Q: The target is a LysR substrate-binding domain-containing protein: MSVILHKLERTVLKTRAQQEKQAVSIICTQAVAHHWLFPRIVKFNQKYPDIMVRVISNNGINELSCNESDFGILYGNGNWPSLDHAPLFPEIVYPICKYNFEIKKPQTLKNIAALPLIQLDSRKWDCIDWRDWFWHFNIDYITPQNALTFNEVTLSFNAAIEGLGVCLGWDFMVKSALEKKLIERFGQFEFNTKKFDYLVHTKNKPLSKTAIIFREWLLNSI

The starting nanobody, numbered sequentially along its chain, is: QGQLVESGGGLVQPGGSLRLSCADAGDNFERYTMAWYRQAPGKERELVARIKGSGLDLYADFVKGRFTISRDNAKSTLYLQMNSLKPEDTAMYYCAREERSDGGQEIDYWGQGTRVTVSA

Here is the predicted structure of the unmutated complex.
Amino acid sequence: MSVILHKLERTVLKTRAQQEKQAVSIICTQAVAHHWLFPRIVKFNQKYPDIMVRVISNNGINELSCNESDFGILYGNGNWPSLDHAPLFPEIVYPICKYNFEIKKPQTLKNIAALPLIQLDSRKWDCIDWRDWFWHFNIDYITPQNALTFNEVTLSFNAAIEGLGVCLGWDFMVKSALEKKLIERFGQFEFNTKKFDYLVHTKNKPLSKTAIIFREWLLNSI
Amino acid sequence: QGQLVESGGGLVQPGGSLRLSCADAGDNFERYTMAWYRQAPGKERELVARIKGSGLDLYADFVKGRFTISRDNAKSTLYLQMNSLKPEDTAMYYCAREERSDGGQEIDYWGQGTRVTVSA
């Protein structure tokens, strides 16, 4: 009689653990979640409708933030002592504007620098701004006093779509909008920083069967 | 109140190498863009290289391919590996921490500098 009750208890515990493992969690920045991850989650849900993907958006993520999730997406060089990592997409940055944003002057670096460029306020987060971008080309860019400025990459991207000016676009973020002719590249110059966003997970933390399915699917979709 | 201390300067033959170090005694090193500047006698101080907290490194054209900036955020230390040194690289080298103010790339504070001399 006690052997039967013990077997029943183990079966119930296995069933509850299996239900809890029908989910996978991933933490990333808001821009990565919105522009790169969400379209892929839509396709994943079509193939695996019984797997719930929980997305946590945090613009201040770091190596330690990833301990609370199955996965993270981190920007950098892949040098995180506590994390295993796989590359997802490179950081390539170029000017973008509204599709058919008619400027008749040649699109030289000098002419681009003279435009009403939409600025990123980098005071509170560590991203490339126009000064970094121009310095890659050996140009000392001075930010105009009264430039249109946003503190979120997604906001500056939306402002460019509305035709408010030229902003910096990240390749991972803008590919769909380029293909749909909502925006276009302004000029032919780009800055490949040689950095990547990486899919990461905590070393020596076992992955559930569900997490392995999600990882393999995500890595094959790049 | 932060303080930067450079070391590793010296005399080296053309084609030689040096590694500069800069220790930051201030808080939150990992949040700040760090930079190396240099000043040759009679010249203006000029930006050599920058590295953002994320590890993104940027270089002046005149050192591209020869110098490597790096950081160890756990040790609050900035480095400059200088290879293939030329007599034109002779200068006082300064470590700088960029300000996180509304003014952009303004400098929060400077180190005292370390001298690099490249001569036969």

A: All structures here, and all verdicts on whether binding rises, falls or holds, are computed rather than measured.

Q: Is the L56T variant worse at binding than the starting design?

A: Yes, it is predicted to be far worse. Leu56, in the binder's CDR2, rests against the target's Ile128, Thr193 and Lys195. With threonine, no reliable binding arrangement emerges, perhaps because the shorter, more polar side chain cannot cover that patch.

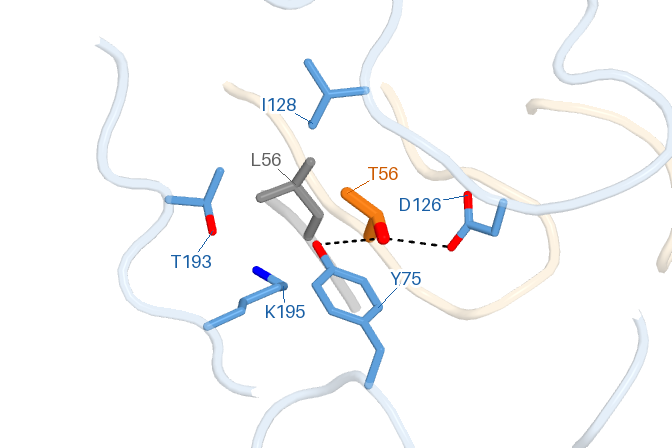
L56T, with the old side chain gray, the new one orange, and target residues including Ile128, Thr193 and Lys195 blue. These views use one predicted model apiece and draw its polar contacts as dashes; the text goes by what most predictions agree on, which may be fewer bonds.

Q: Where does G53S land relative to the starting design?

A: Above it in the predictions, so it becomes the current lead. Gly53 in CDR2 hydrogen-bonds to the target's Asp126 through its backbone. Serine keeps that bond and adds one from its hydroxyl, which plausibly helps. The binder's Thr33 also gains a bond to Asp126, while its Ser54 loses one.

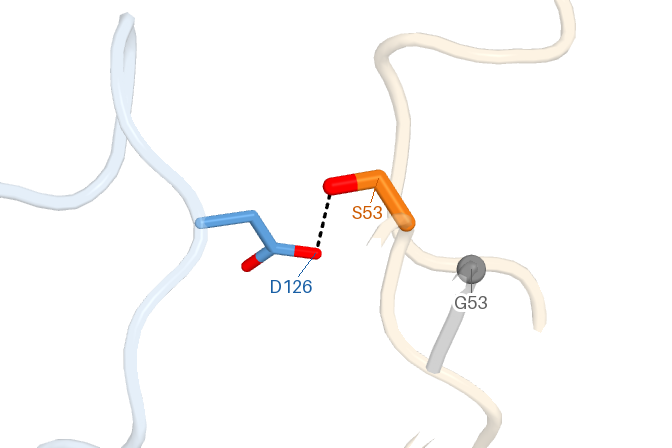
G53S beside the target's Asp126.

Q: Does E106I cost us anything in binding?

A: Yes, predicted binding drops. Neither glutamate nor isoleucine at this CDR3 position keeps steady contact with the target, so the effect seems indirect. The binder's Glu98 gains a salt bridge to target Arg131, while its Thr33 loses the bond to target Asp126.

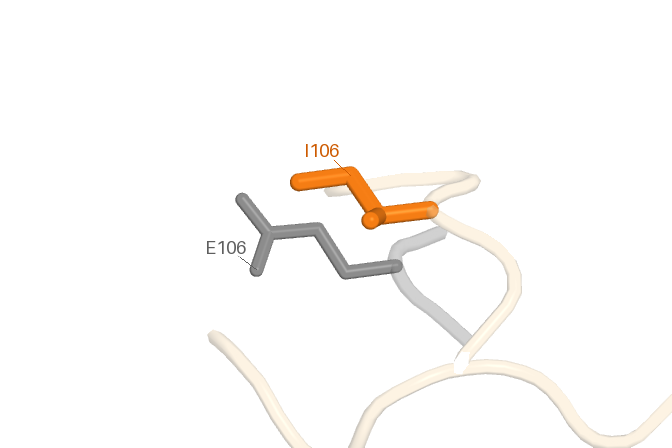
E106I, with no target residue near enough to draw.

Q: Can S53T/Y59W be regarded as beneficial?

A: No, it is computed to be detrimental. In CDR2, Thr53 keeps serine's hydrogen bonds to target Asp126 and adds packing, while Trp59, like tyrosine, only grazes target Trp135. The binder's Gln105 gains a bond to the backbone of target Tyr141. These contacts don't explain the decline.

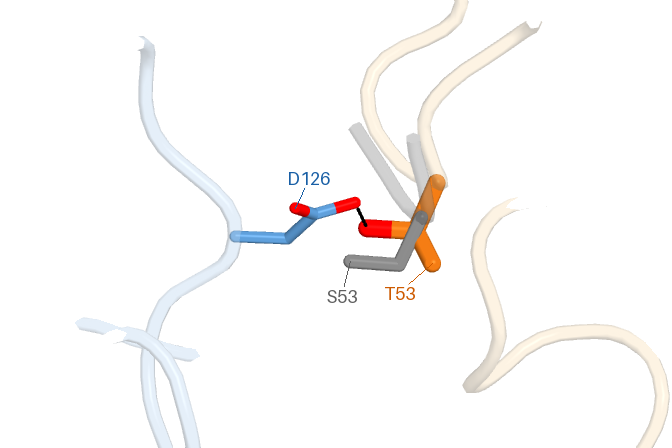
S53T beside the target's Asp126.

Q: Is predicted binding tighter or looser after K52H/Y59M?

A: Much looser, by prediction, with no convincing complex. The binder's Lys52 forms salt bridges with target Asp126 and Asp132 and hydrogen-bonds to the backbone of Cys127. Histidine, shorter and mostly neutral, probably suits this acidic site poorly, though a contribution from Y59M cannot be excluded.

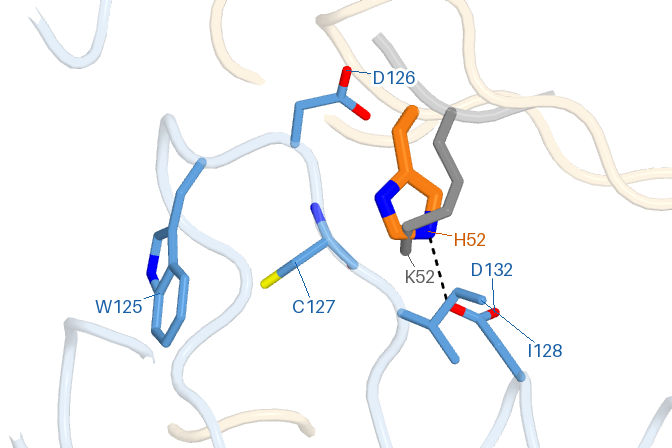
K52H among target residues including Asp126, Cys127 and Asp132.

Q: Is the K52T/S54T variant going to bind worse?

A: Yes, it is expected to be far worse, and its placement on the target is uncertain. Threonine lacks the reach and charge of the binder's Lys52, again a likely cause. However, Ser54, which lies against target Tyr75, changes at the same time.

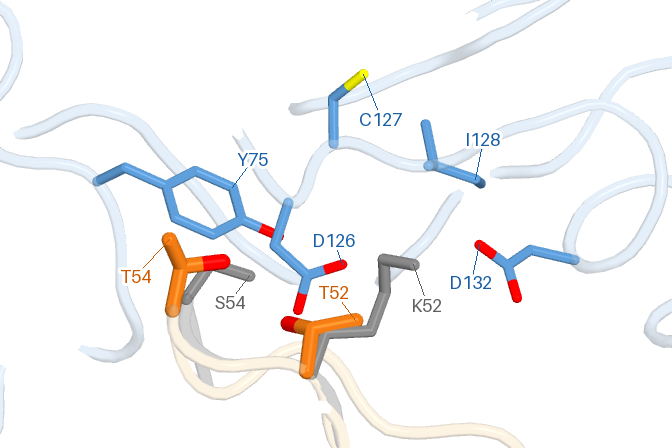
K52T/S54T laid onto the earlier design's pose, near target Tyr75, Asp126 and Asp132.

Q: Is S53A/S54N worse at binding than the current lead?

A: No, it is predicted to be better and takes over as the current lead. Ala53 gives up serine's hydrogen bonds to target Asp126, but Asn54 keeps the Tyr75 contact, presses against Asp126 and bonds to its backbone. The longer amide may outweigh the losses, which include binder Thr33's bond and Lys52's salt bridge to Asp126.

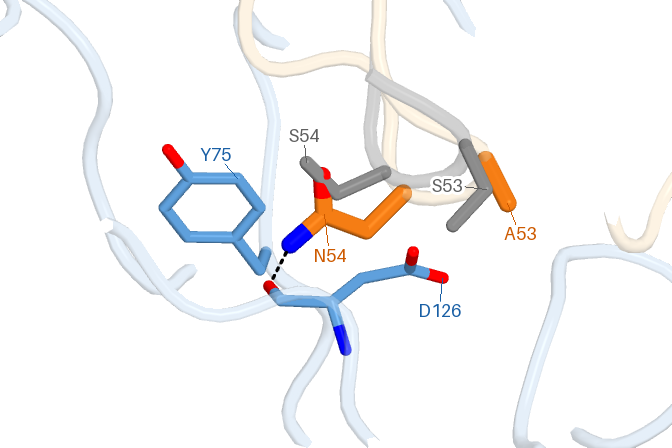
S53A/S54N with the target's Tyr75 and Asp126.

Q: Where does T33S land relative to the current lead?

A: Below it, as modelled. Thr33 in CDR1 now has no lasting target contact, and serine only brushes target Asp126. Backbone hydrogen bonds appear from binder Ala53 to Asp126 and from binder Gly104 to target Arg131, so the contacts leave the drop unexplained.

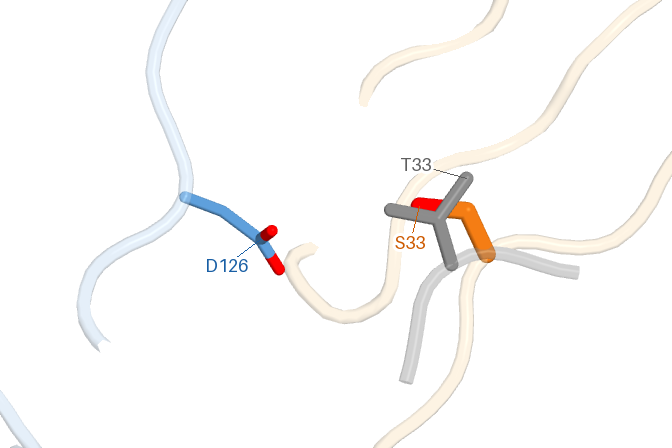
T33S near the target's Asp126.

Q: Does R100Y cost us anything?

A: Yes, a great deal of predicted binding is lost. Arg100 in CDR3 hydrogen-bonds to the backbone of target Arg123. Tyrosine keeps such a bond, adds another to neighbouring Lys124 and leans on Arg123. The added contacts don't account for the result; losing a positive charge near several target aspartates might.

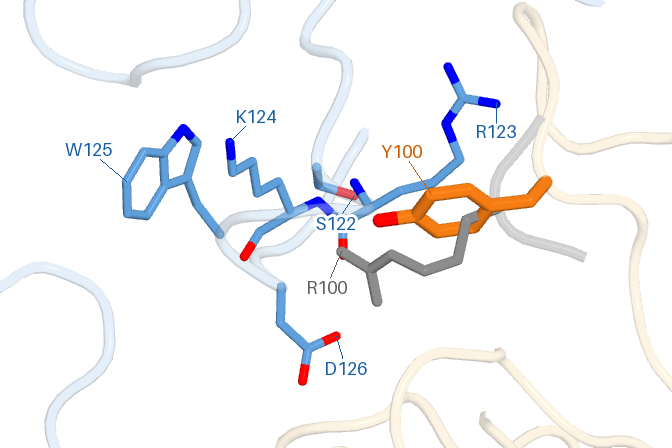
R100Y beside the target's Ser122 through Asp126.

Q: Can R50M/D102K be regarded as beneficial for engaging the target?

A: No, it is computed to make little difference, and the current lead stays. In CDR2, Met50 keeps arginine's contact with target Trp135 but loses the salt bridge to Asp132. In CDR3, Lys102 gives up aspartate's salt bridge to target Arg123 and scarcely reaches it. Either both bridges are dispensable or the substitutions offset each other.

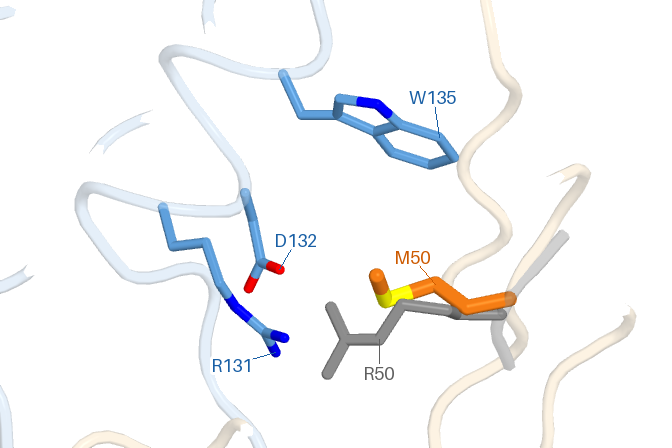
R50M with the target's Arg131, Asp132 and Trp135.

Q: Tighter or looser after L58E, as modelled?

A: Far looser in the prediction, which finds no dependable fit. Leu58 in CDR2 nestles against the target's Asp132, Trp135 and Phe191. Glutamate would put a negative charge against two aromatic rings and an acid, probably a poor match.

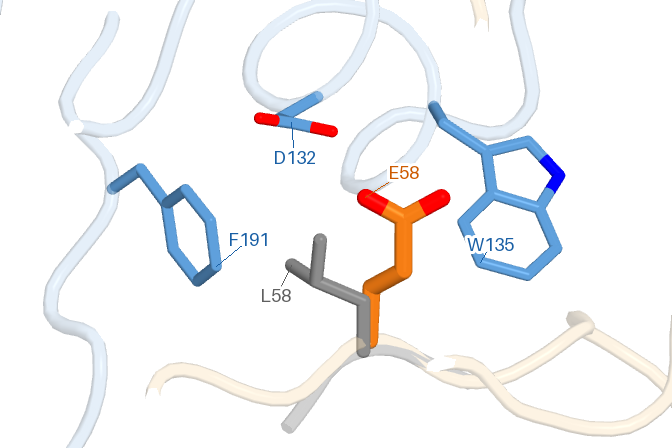
L58E laid onto the earlier design's pose, with target Asp132, Trp135 and Phe191.

Q: Is L58N/Y59M going to bind the target worse?

A: Yes, it is expected to be far worse, again without a trustworthy complex. Asparagine is neutral, which suggests that losing Leu58's hydrophobic packing is harmful even without added charge. The binder's Tyr59 only skims target Trp135, but its replacement may contribute.

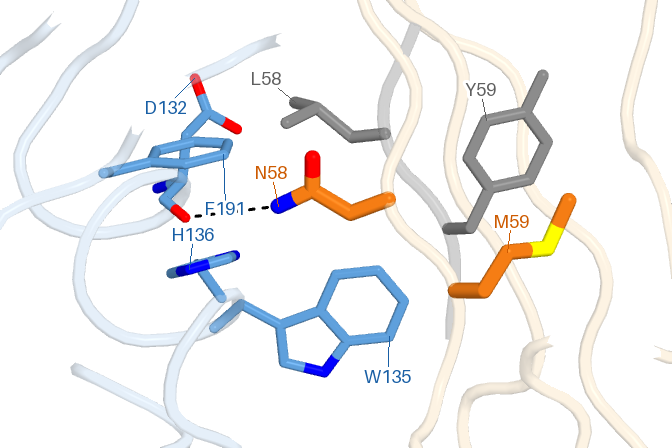
L58N/Y59M with the target's Asp132, Trp135, His136 and Phe191.

Q: Is the A53G variant worse at binding than the current lead?

A: No, it is predicted to be better and becomes the current lead, retaining Asn54. Alanine hardly meets target Asp126, whereas glycine restores the backbone hydrogen bond. Its flexibility may help CDR2 settle against that aspartate.

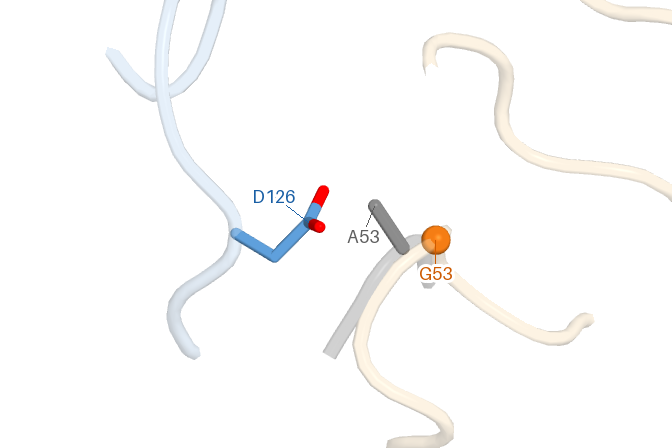
A53G beside the target's Asp126.

Q: Where does G104S land?

A: On par in predicted binding, so it is not carried forward. Gly104 in CDR3 makes only glancing contact with target Arg131, while serine bonds to it through its own backbone. The binder's Asp102 loses its salt bridge to target Arg123, possibly cancelling the gain.

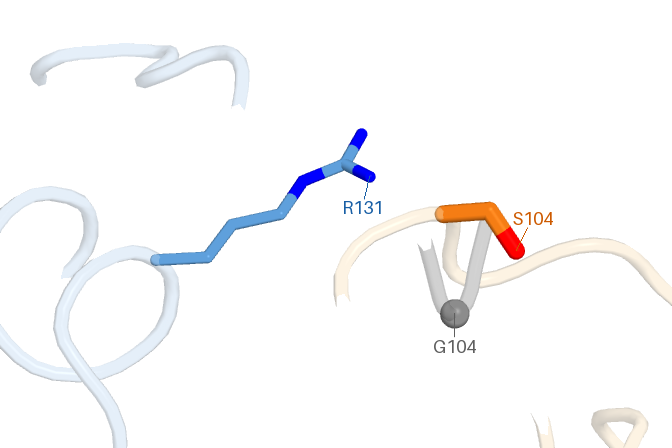
G104S beside the target's Arg131.

Q: Does G104L/E106I cost us anything in binding?

A: Yes, modelled binding falls. The binder's Leu104 makes the same trade as serine, gaining the backbone bond while Asp102 loses its bridge, and position 106 still has no stable target contact. E106I hurt on its own earlier, making it the likelier cause, though leucine may share the blame.

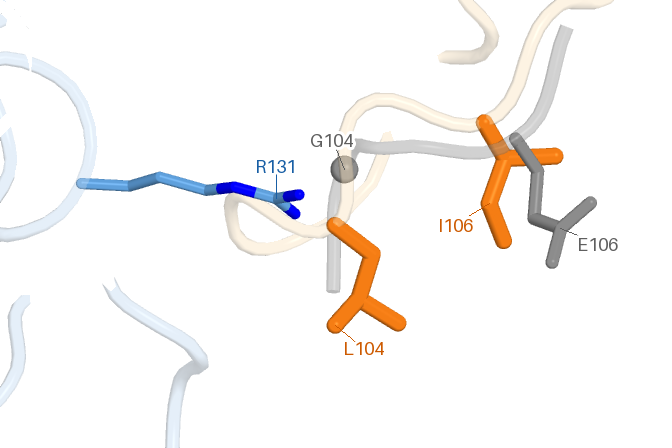
G104L/E106I with the target's Arg131.

Q: Can T33S be regarded as beneficial with Gly53 back in place?

A: No, it is again predicted to be detrimental. Neither residue holds a contact with the target. Threonine's methyl group may support the binder's own loops, but that is conjecture.

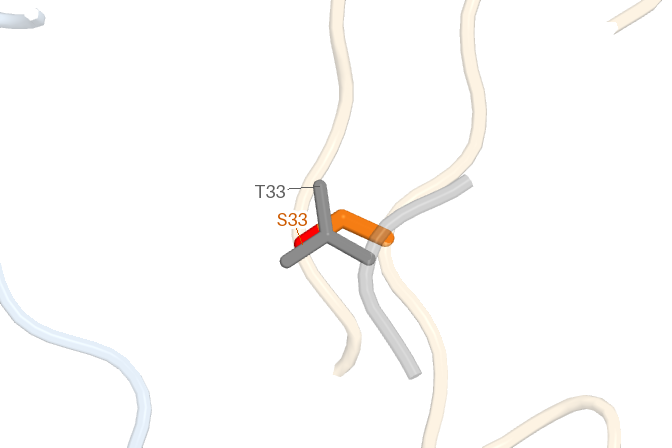
T33S, with no target residue close enough to show.

Q: Which design comes out best overall?

A: The one reached through A53G: QGQLVESGGGLVQPGGSLRLSCADAGDNFERYTMAWYRQAPGKERELVARIKGNGLDLYADFVKGRFTISRDNAKSTLYLQMNSLKPEDTAMYYCAREERSDGGQEIDYWGQGTRVTVSA

It is predicted to bind far better than the starting design, with a confidently modelled interface. Because position 53 returns to glycine, S54N is the only net substitution and accounts for the gain.

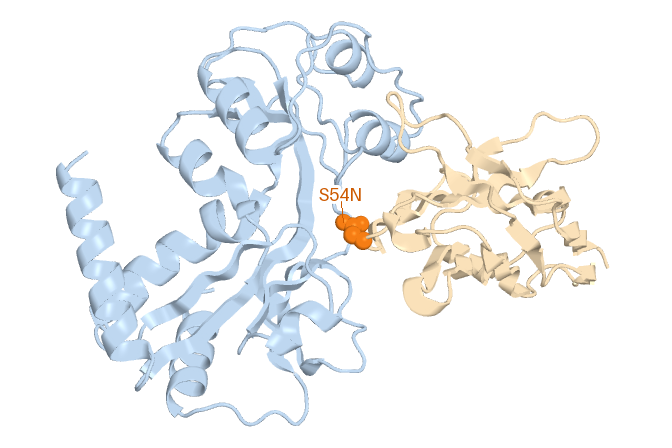
The whole final complex, with the target pale blue, the binder pale orange and the S54N side chain as orange spheres.

Q: What does this target want from a binder?

A: The predictions favor an interface carried mainly by CDR2. Around the target's Asp126, they favor asparagine at binder position 54 and a backbone hydrogen bond from 53. There, glycine beats alanine alongside Asn54, while serine helps alongside Ser54 and is untested with asparagine. Lysine at 52 appears to suit the target's aspartates, and leucines at 56 and 58 cover the patches around target Ile128 and Trp135.

Elsewhere on the binder, they favor keeping the positive Arg100, along with Thr33 and Glu106 despite their lack of steady contact. They argue against polar replacements for either leucine, against removing the charge at 52 or 100, and against assuming that extra contacts improve predicted binding.